Substitutions in a minibinder directed at a Bacteroidota LVIVD repeat protein

The target is an LVIVD repeat-containing protein from Bacteroidota, and the sequence used may represent a single domain. The site is a largely hydrophobic surface formed by β-strands and adjoining loops, with a few polar side chains among them.

Target sequence: MVDGQYAYVTLRTGTMCANGQNLLEVIDISSIENPYLVKSYPMFNPHGLGVDGNLLFICDGAAGLKIYDKTDPMAIITNQIAHYPDFDTYDVIPLNGVLMLVGPGGIYQYDYSDPSNIVQISHIPIIEE

Starting binder, a helical protein of 63 residues: MSRIERGVEEFFRQLKRQGASREEIREILRVLARYIKDDPEIVRAMRRRGRKYLGEDFDFDDN

Predicted starting complex, target first:
């Protein structure tokens, strides 16, 4: 039986809540009255994140899209499944093997049935001058 | 057909192919609305395809 519930939060420098660090934080929320930080992981410039089962998707700014196995919240960084350094992204929405991804180039869909080799399905361009 | 219209068509076609429910699609569009609200061509295409795939009572603008 898995004990506890976890919340995943990204912190980025330059935000009102940042303390000058770029982090992924894992918070134990199994007790609403006593939430506590379990682990912090350094990130480059984290933005949005998404979750599907044991997969954690992080939009890490200019460092790109990172995909982790989050089965062990104490070992997330050491269980990186993939890193796509050329993906400039703001947000992701995973759904049943298809990742909706938003960035300066528009809205994309990727097949993530193999997270180590995601494949583009569609692209809705955003017009830029 | 424009690149935007082609992209939006492919987007909805994929969601239907994978069996996304009406509720799942509506929630995805609610999240995406914040990123596209200032592009009337995308909004128009999303509204038209939303009605095609979710029914004539679909209203993208209500977020």
């Amino acid at each position: 039986m898995v004990d506890g519930q976890y919340a995943y939060v990204t912190l980025r420098t330059g935000t009102m809540c940042a303390n000058g660090q770029n982090l992924l934080e894992v918070i134990d929320i199994s007790s609403i009255e006593n939430p506590y930080l379990v682990k912090s992981y350094p990130m480059f410039n984290p933005h949005g994140l998404g979750v599907d089962g044991n997969l954690l998707f992080i939009c890490d700014g200019a460092a790109g899209l990172k995909i982790y196995d989050k089965t062990d919240p104490m070992a997330i960084i050491t269980n990186q499944i993939a890193h796509y350094p050329d993906f400039d992204t703001y947000d992701v929405i995973p759904l049943n093997g298809v990742l909706m991804l938003v960035g300066p180039g528009g809205i994309y869909q990727y097949d993530y049935s193999d997270p180590s080799n995601i494949v583009q399905i569609s692209h809705i361009p955003i017009i830029e001058e | 057909m424009s690149r935007i219209e082609r992209g939006v068509e492919e987007f909805f076609r994929q969601l239907k192919r994978q069996g996304a429910s009406r509720e799942e699609i509506r929630e995805i569009l609610r999240v995406l609305a914040r990123y596209i609200k200032d592009d009337p061509e995308i909004v128009r295409a999303m509204r038209r395809r939303g009605r095609k795939y979710l029914g004539e009572d679909f209203d993208f603008d209500d977020n």

None of these binders has been made or assayed, and all structures and effects on binding are predictions.

At the start, binder helix 1 runs along the target from Ile127, Pro125 and Ile124 to Val98, with binder Phe11 resting against target Met100, Ile107, Gln109 and Ile124. Helix 2 covers target Tyr90, Asp91, Ile93, Leu95 and their neighbours, and helix 3 reaches target Ile124 and Ile126. Each variant is built from, and compared with, the working design, meaning the best one so far.

(1) Gly7Asn ranks lower than the starting design and is set aside. In helix 1, Gly7 only grazes target Ser122, His123 and Ile124, whereas Asn7 lies against Ile124. Binder Gln14 meanwhile loses target Val98 and Gln109, so accommodating the new side chain may cost contact farther along the helix.

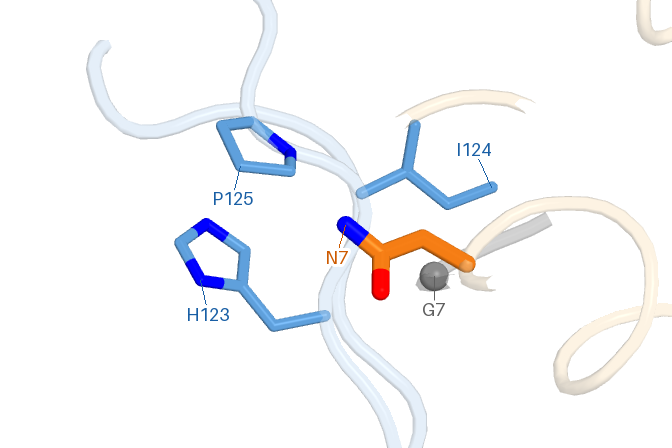
Gly7Asn, with the old residue in gray, the new in orange, and target His123, Ile124 and Pro125 in blue. Here and below, any dashes link polar atoms that lie close in one sampled model; only those that persist from model to model count as bonds in the text.

(2) Val8Ile/Glu24Asp is strongly disfavored by the calculation. Binder position 8 in helix 1 still meets target Ile124, and position 24 in helix 2 still meets target Leu95. Helix 2 gains contacts with target Met100 and Ile126, while binder Ile42 loses Ile124. These shifts do not readily explain so large a drop, and neither substitution can be singled out.

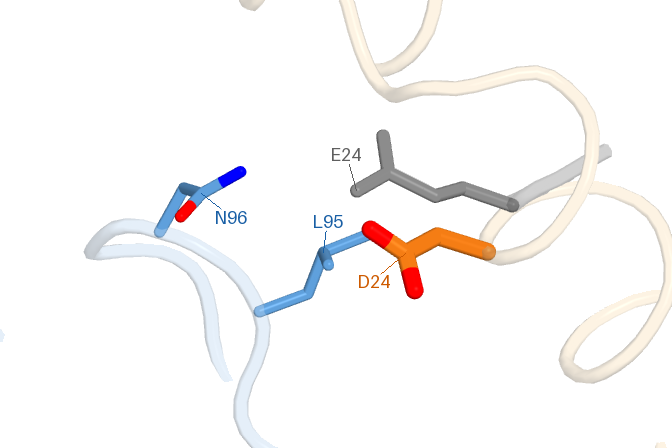
Glu24Asp beside target Leu95 and Asn96.

(3) Ile4Met/Gly7Asn has higher predicted affinity and becomes the working design. Near the start of helix 1, Ile4 contacts target Pro125 and Ile127; Met4 turns to Ile124 instead, and Asn7 touches both Ile124 and Pro125. Binder Leu32 gains target Ile93, while Gln14 loses target Val98. Since Asn7 alone ranks lower, methionine makes the difference here, perhaps because its flexible, unbranched chain fits better beside the asparagine.

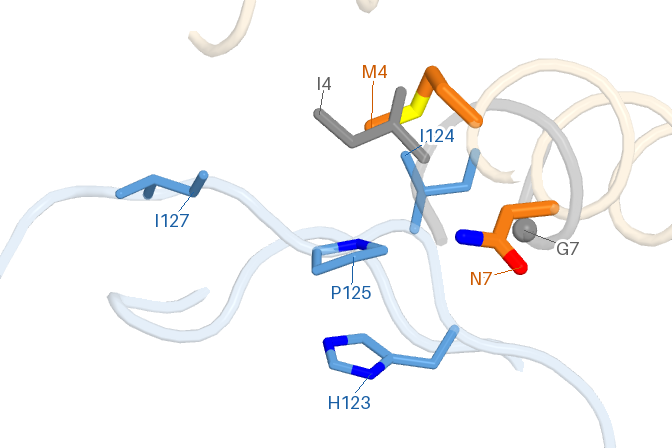
Ile4Met/Gly7Asn with target His123, Ile124, Pro125 and Ile127.

(4) Glu10Gln/Glu24Gln is less likely to bind, by the model. Glu10 in helix 1 makes only marginal contact, whereas Gln10 hydrogen-bonds to the backbone of target Ile121 and meets Ser122. However, position 24 nearly leaves target Leu95, and binder Asn7 and Leu32 lose target Pro125 and Ile93, respectively. The lost packing may outweigh the new bond.

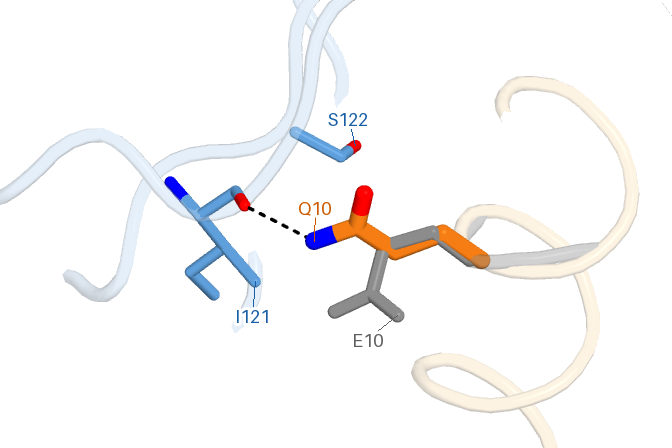
Glu10Gln next to target Ile121 and Ser122.

(5) Met46Leu is expected to be a weaker binder. Met46 in helix 3 brushes target Ile124, and the shorter leucine makes no lasting contact. So faint a contact explains little; altered packing within the binder is another possibility.

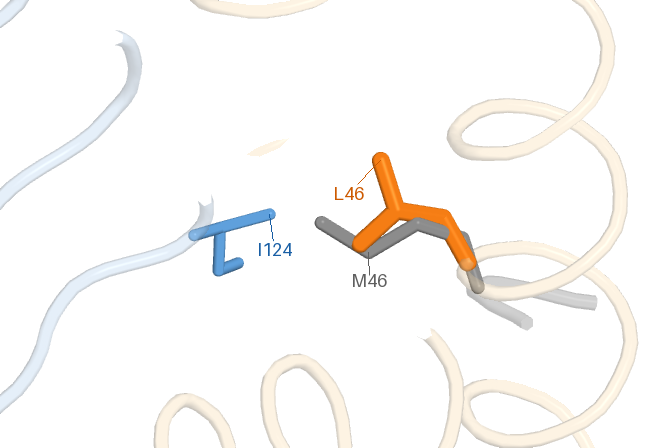
Met46Leu and target Ile124.

(6) Met4Ile/Ile42Leu ranks far lower. Position 4 loses target Ile124 and finds no stable partner, while position 42 in helix 3 keeps Ile124 but loses Ile126. Binder Asn7, Leu32 and Ile36 also shed contacts. The variant restores the Ile4 and Asn7 pairing of variant 1, which may account for part of the loss, but the share due to Leu42 is unknown.

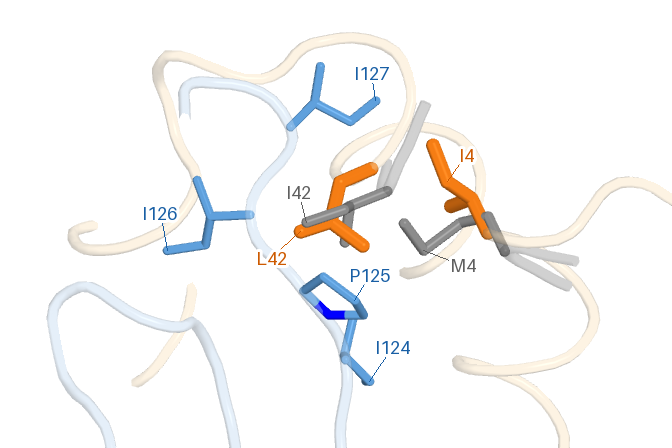
Met4Ile/Ile42Leu along target Ile124, Pro125, Ile126 and Ile127.

(7) With Gly19Ala/Tyr35Arg, predicted affinity is much lower. Tyr35 in helix 2 sits against target Tyr90, Asp91 and Val102 and hydrogen-bonds to Asp91. The variant docks differently, with Arg35 by target Val98 and Ile121 and in a salt bridge with Asp111. Binder loop position 19 loses its faint contact with target Asn96. The tyrosine plausibly helps hold the original pose, although Ala19 may contribute to the shift.

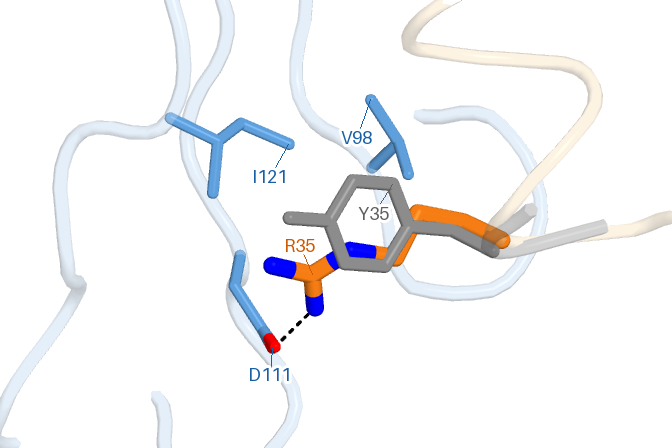
Tyr35Arg with target Val98, Asp111 and Ile121, the earlier binder superposed on the new pose.

(8) Val8Ala is far less likely to bind, by the model. Val8 presses against target Ile124, which alanine scarcely reaches. As this is the only substitution, the result suggests that hydrophobic cover of Ile124 from this position matters greatly.

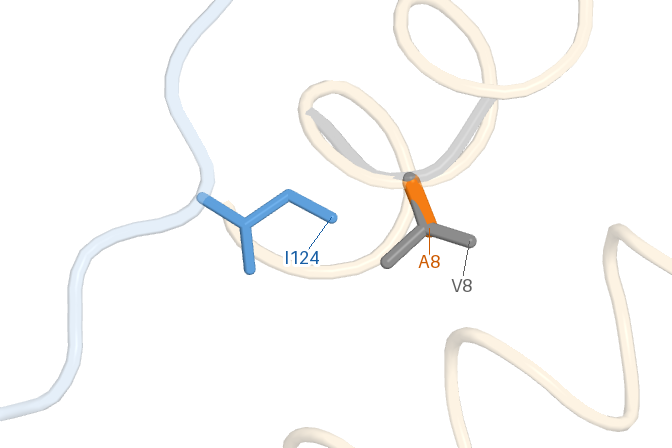
Val8Ala facing target Ile124.

(9) The calculation strongly disfavors Glu10Trp/Ile36Leu. In the working design, Glu10 skims target Gln109, Ile121 and Ser122, and Ile36 in helix 2 rests on target Ile107. The variant cannot be placed reliably on the target, so its contacts offer no explanation.

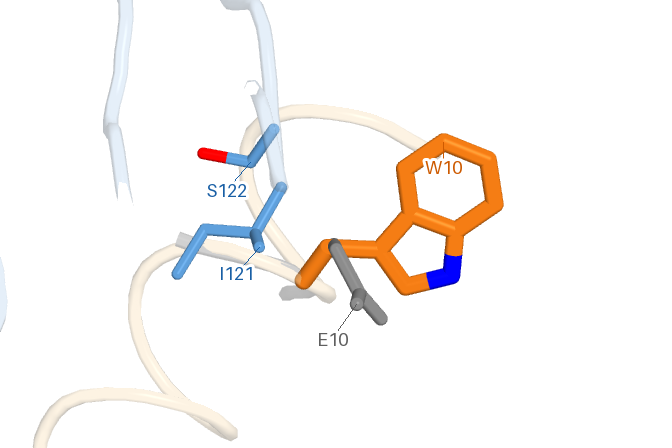
Glu10Trp near target Ile121 and Ser122, the variant superposed on the earlier design's pose.

(10) Tyr35Thr/Ile36Phe/Asp39Asn is expected to be a much weaker binder. It replaces the tyrosine bonded to target Asp91, the isoleucine on target Ile107, and a loop aspartate just within reach of target Ile126 and Ile127. Its binding mode is also uncertain. Loss of the tyrosine is a plausible contributor but is not isolated.

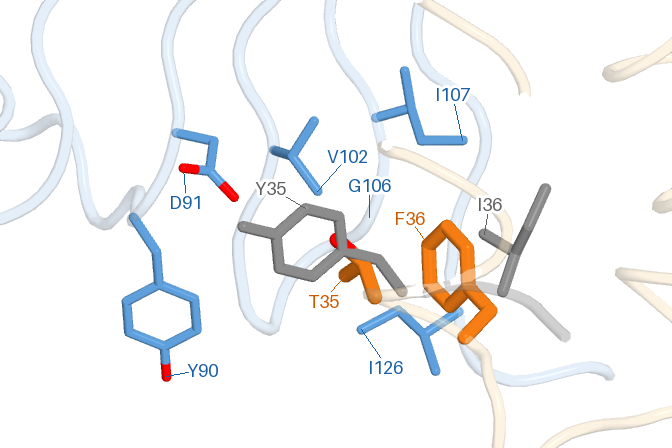
Tyr35Thr/Ile36Phe with target Tyr90, Asp91, Val102, Ile107 and Ile126.

(11) Gln14Asn is favored by the calculation and is carried forward. Gln14 in helix 1 simply leans on target Ile121. Asn14 keeps that contact and adds hydrogen bonds to target Gln109 and the Ile121 backbone, suggesting that a chain shorter by one methylene places the amide better. Binder Glu10 and Ile36 gain target Ser122 and Ile126, respectively, while Asn7 loses target Pro125.

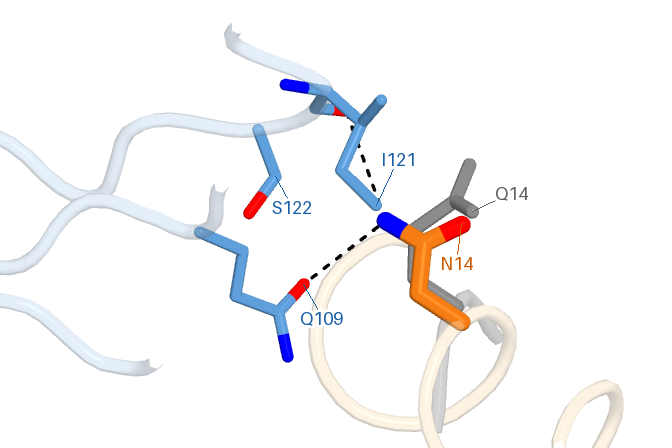
Gln14Asn among target Gln109, Ile121 and Ser122.

(12) Tyr35Ala lowers predicted affinity. Alanine lacks the hydrogen bond to target Asp91 and hardly reaches Tyr90, Val102 or Ile126. This isolates the tyrosine's contribution, though it does not separate ring packing from hydrogen bonding.

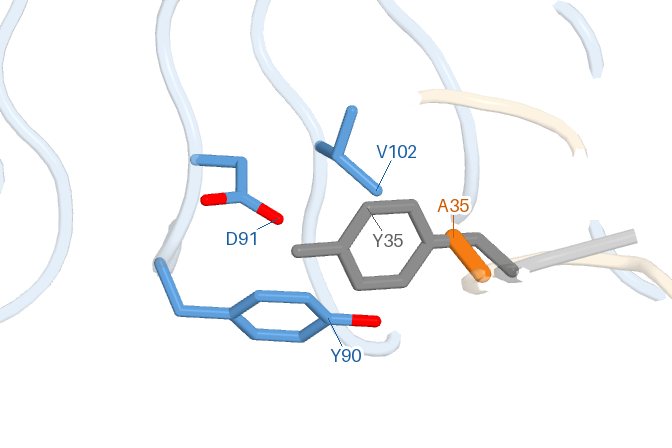
Tyr35Ala opposite target Tyr90, Asp91 and Val102.

(13) Gln18Asn/Val31Leu/Ile42Val ranks higher, and all three substitutions enter the working design. Position 18 in helix 1 stays on target Val98, position 31 in helix 2 stays on target Ile93, and position 42 keeps target Ile124 but gives up Ile126. The resized side chains may fit better, but the contacts reveal neither the cause nor the substitution responsible.

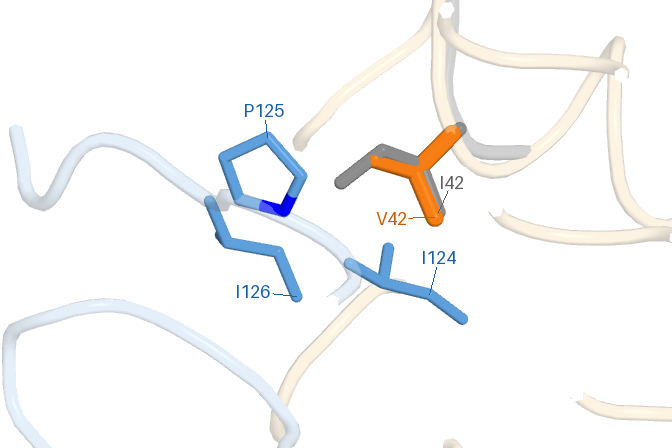
Ile42Val by target Ile124, Pro125 and Ile126.

(14) Arg26Ile/Ile28Val ranks about level with the working design and is not retained. Both positions are in helix 2, and position 26 has no persistent target contact in either form. Ile28 spans target Ile93, Leu95 and Met100, whereas Val28 reaches only Met100. New hydrogen bonds from binder Asn18 and Glu24 to target Asn96 may offset that loss.

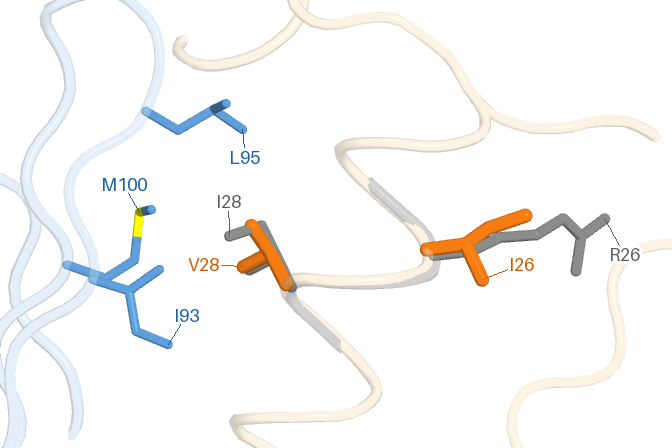
Arg26Ile/Ile28Val with target Ile93, Leu95 and Met100.

(15) Asp62Leu leaves predicted affinity essentially unchanged and is not adopted. Neither side chain at this helix 4 position engages the target, which probably explains why removing the charge matters little.

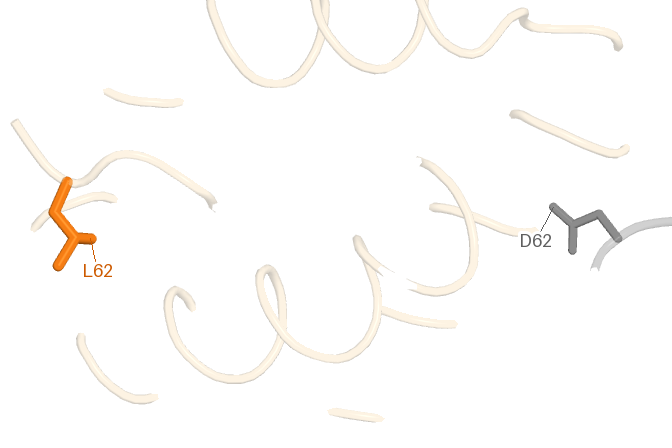
Asp62Leu, the earlier binder superposed on the new pose, with no target residue near enough to show.

(16) Leu29Val is about as likely to bind as the working design, by the model, and is not kept. Although it lies in helix 2 next to Ile28, position 29 holds no regular target contact as leucine or valine, consistent with the neutral result.

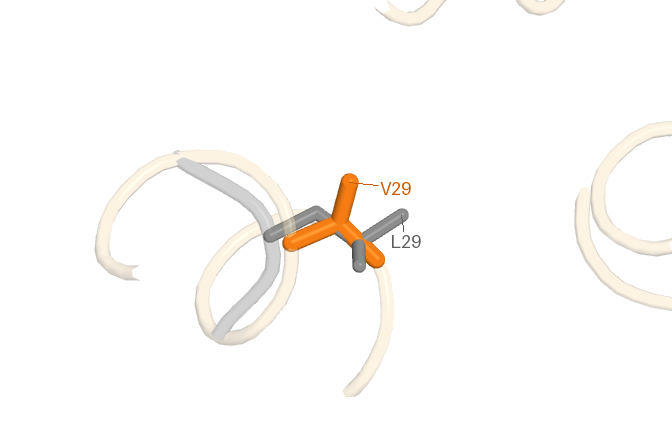
Leu29Val, with no target residue within drawing range.

The best design overall is variant 13, which carries Ile4Met/Gly7Asn/Gln14Asn/Gln18Asn/Val31Leu/Ile42Val. It ranks far higher than the start, and its interface is predicted with confidence. In this model, binder Met4 lies against target Pro125, and binder Arg34 forms a salt bridge with target Asp91.

Final sequence: MSRMERNVEEFFRNLKRNGASREEIREILRLLARYIKDDPEVVRAMRRRGRKYLGEDFDFDDN

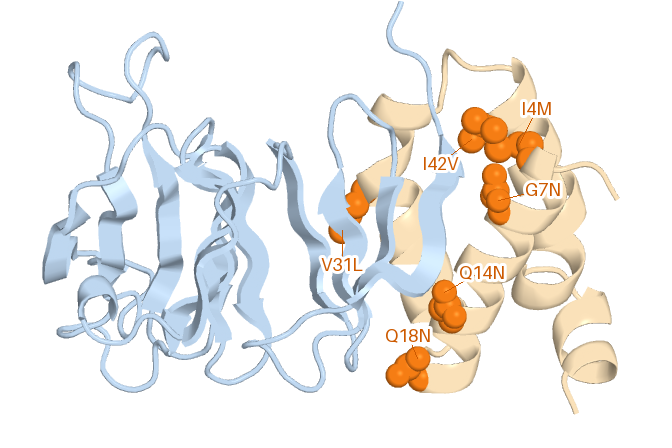
The final complex, with the target in pale blue, the binder in pale orange, and side chains that differ from the start as orange spheres.

For this target, the predictions favor a hydrophobic binder face with a few well-placed polar groups. Binder Val8, Phe11 and Leu15 cover the surface from target Ile124 to Met100 and Val98. Aliphatic residues at binder positions 28, 31, 32 and 36 cover target Ile93, Leu95, Ile107 and Ile126, and Val42 adds cover on Ile124. Single substitutions support valine over alanine at position 8, tyrosine at 35 facing target Asp91, asparagine at 14 bonding to target Gln109 and the Ile121 backbone, and methionine over leucine at 46. Met4 with Asn7, and Asn18 with Leu31 and Val42, are supported as sets.

The predictions disfavor trimming position 8 or 35 to alanine and pairing Asn7 with Ile4. Variants that replace Glu24 or Ile36 also rank lower, although each carries other changes. The substitutions tried at positions 26, 29 and 62, off the interface, bring no predicted gain.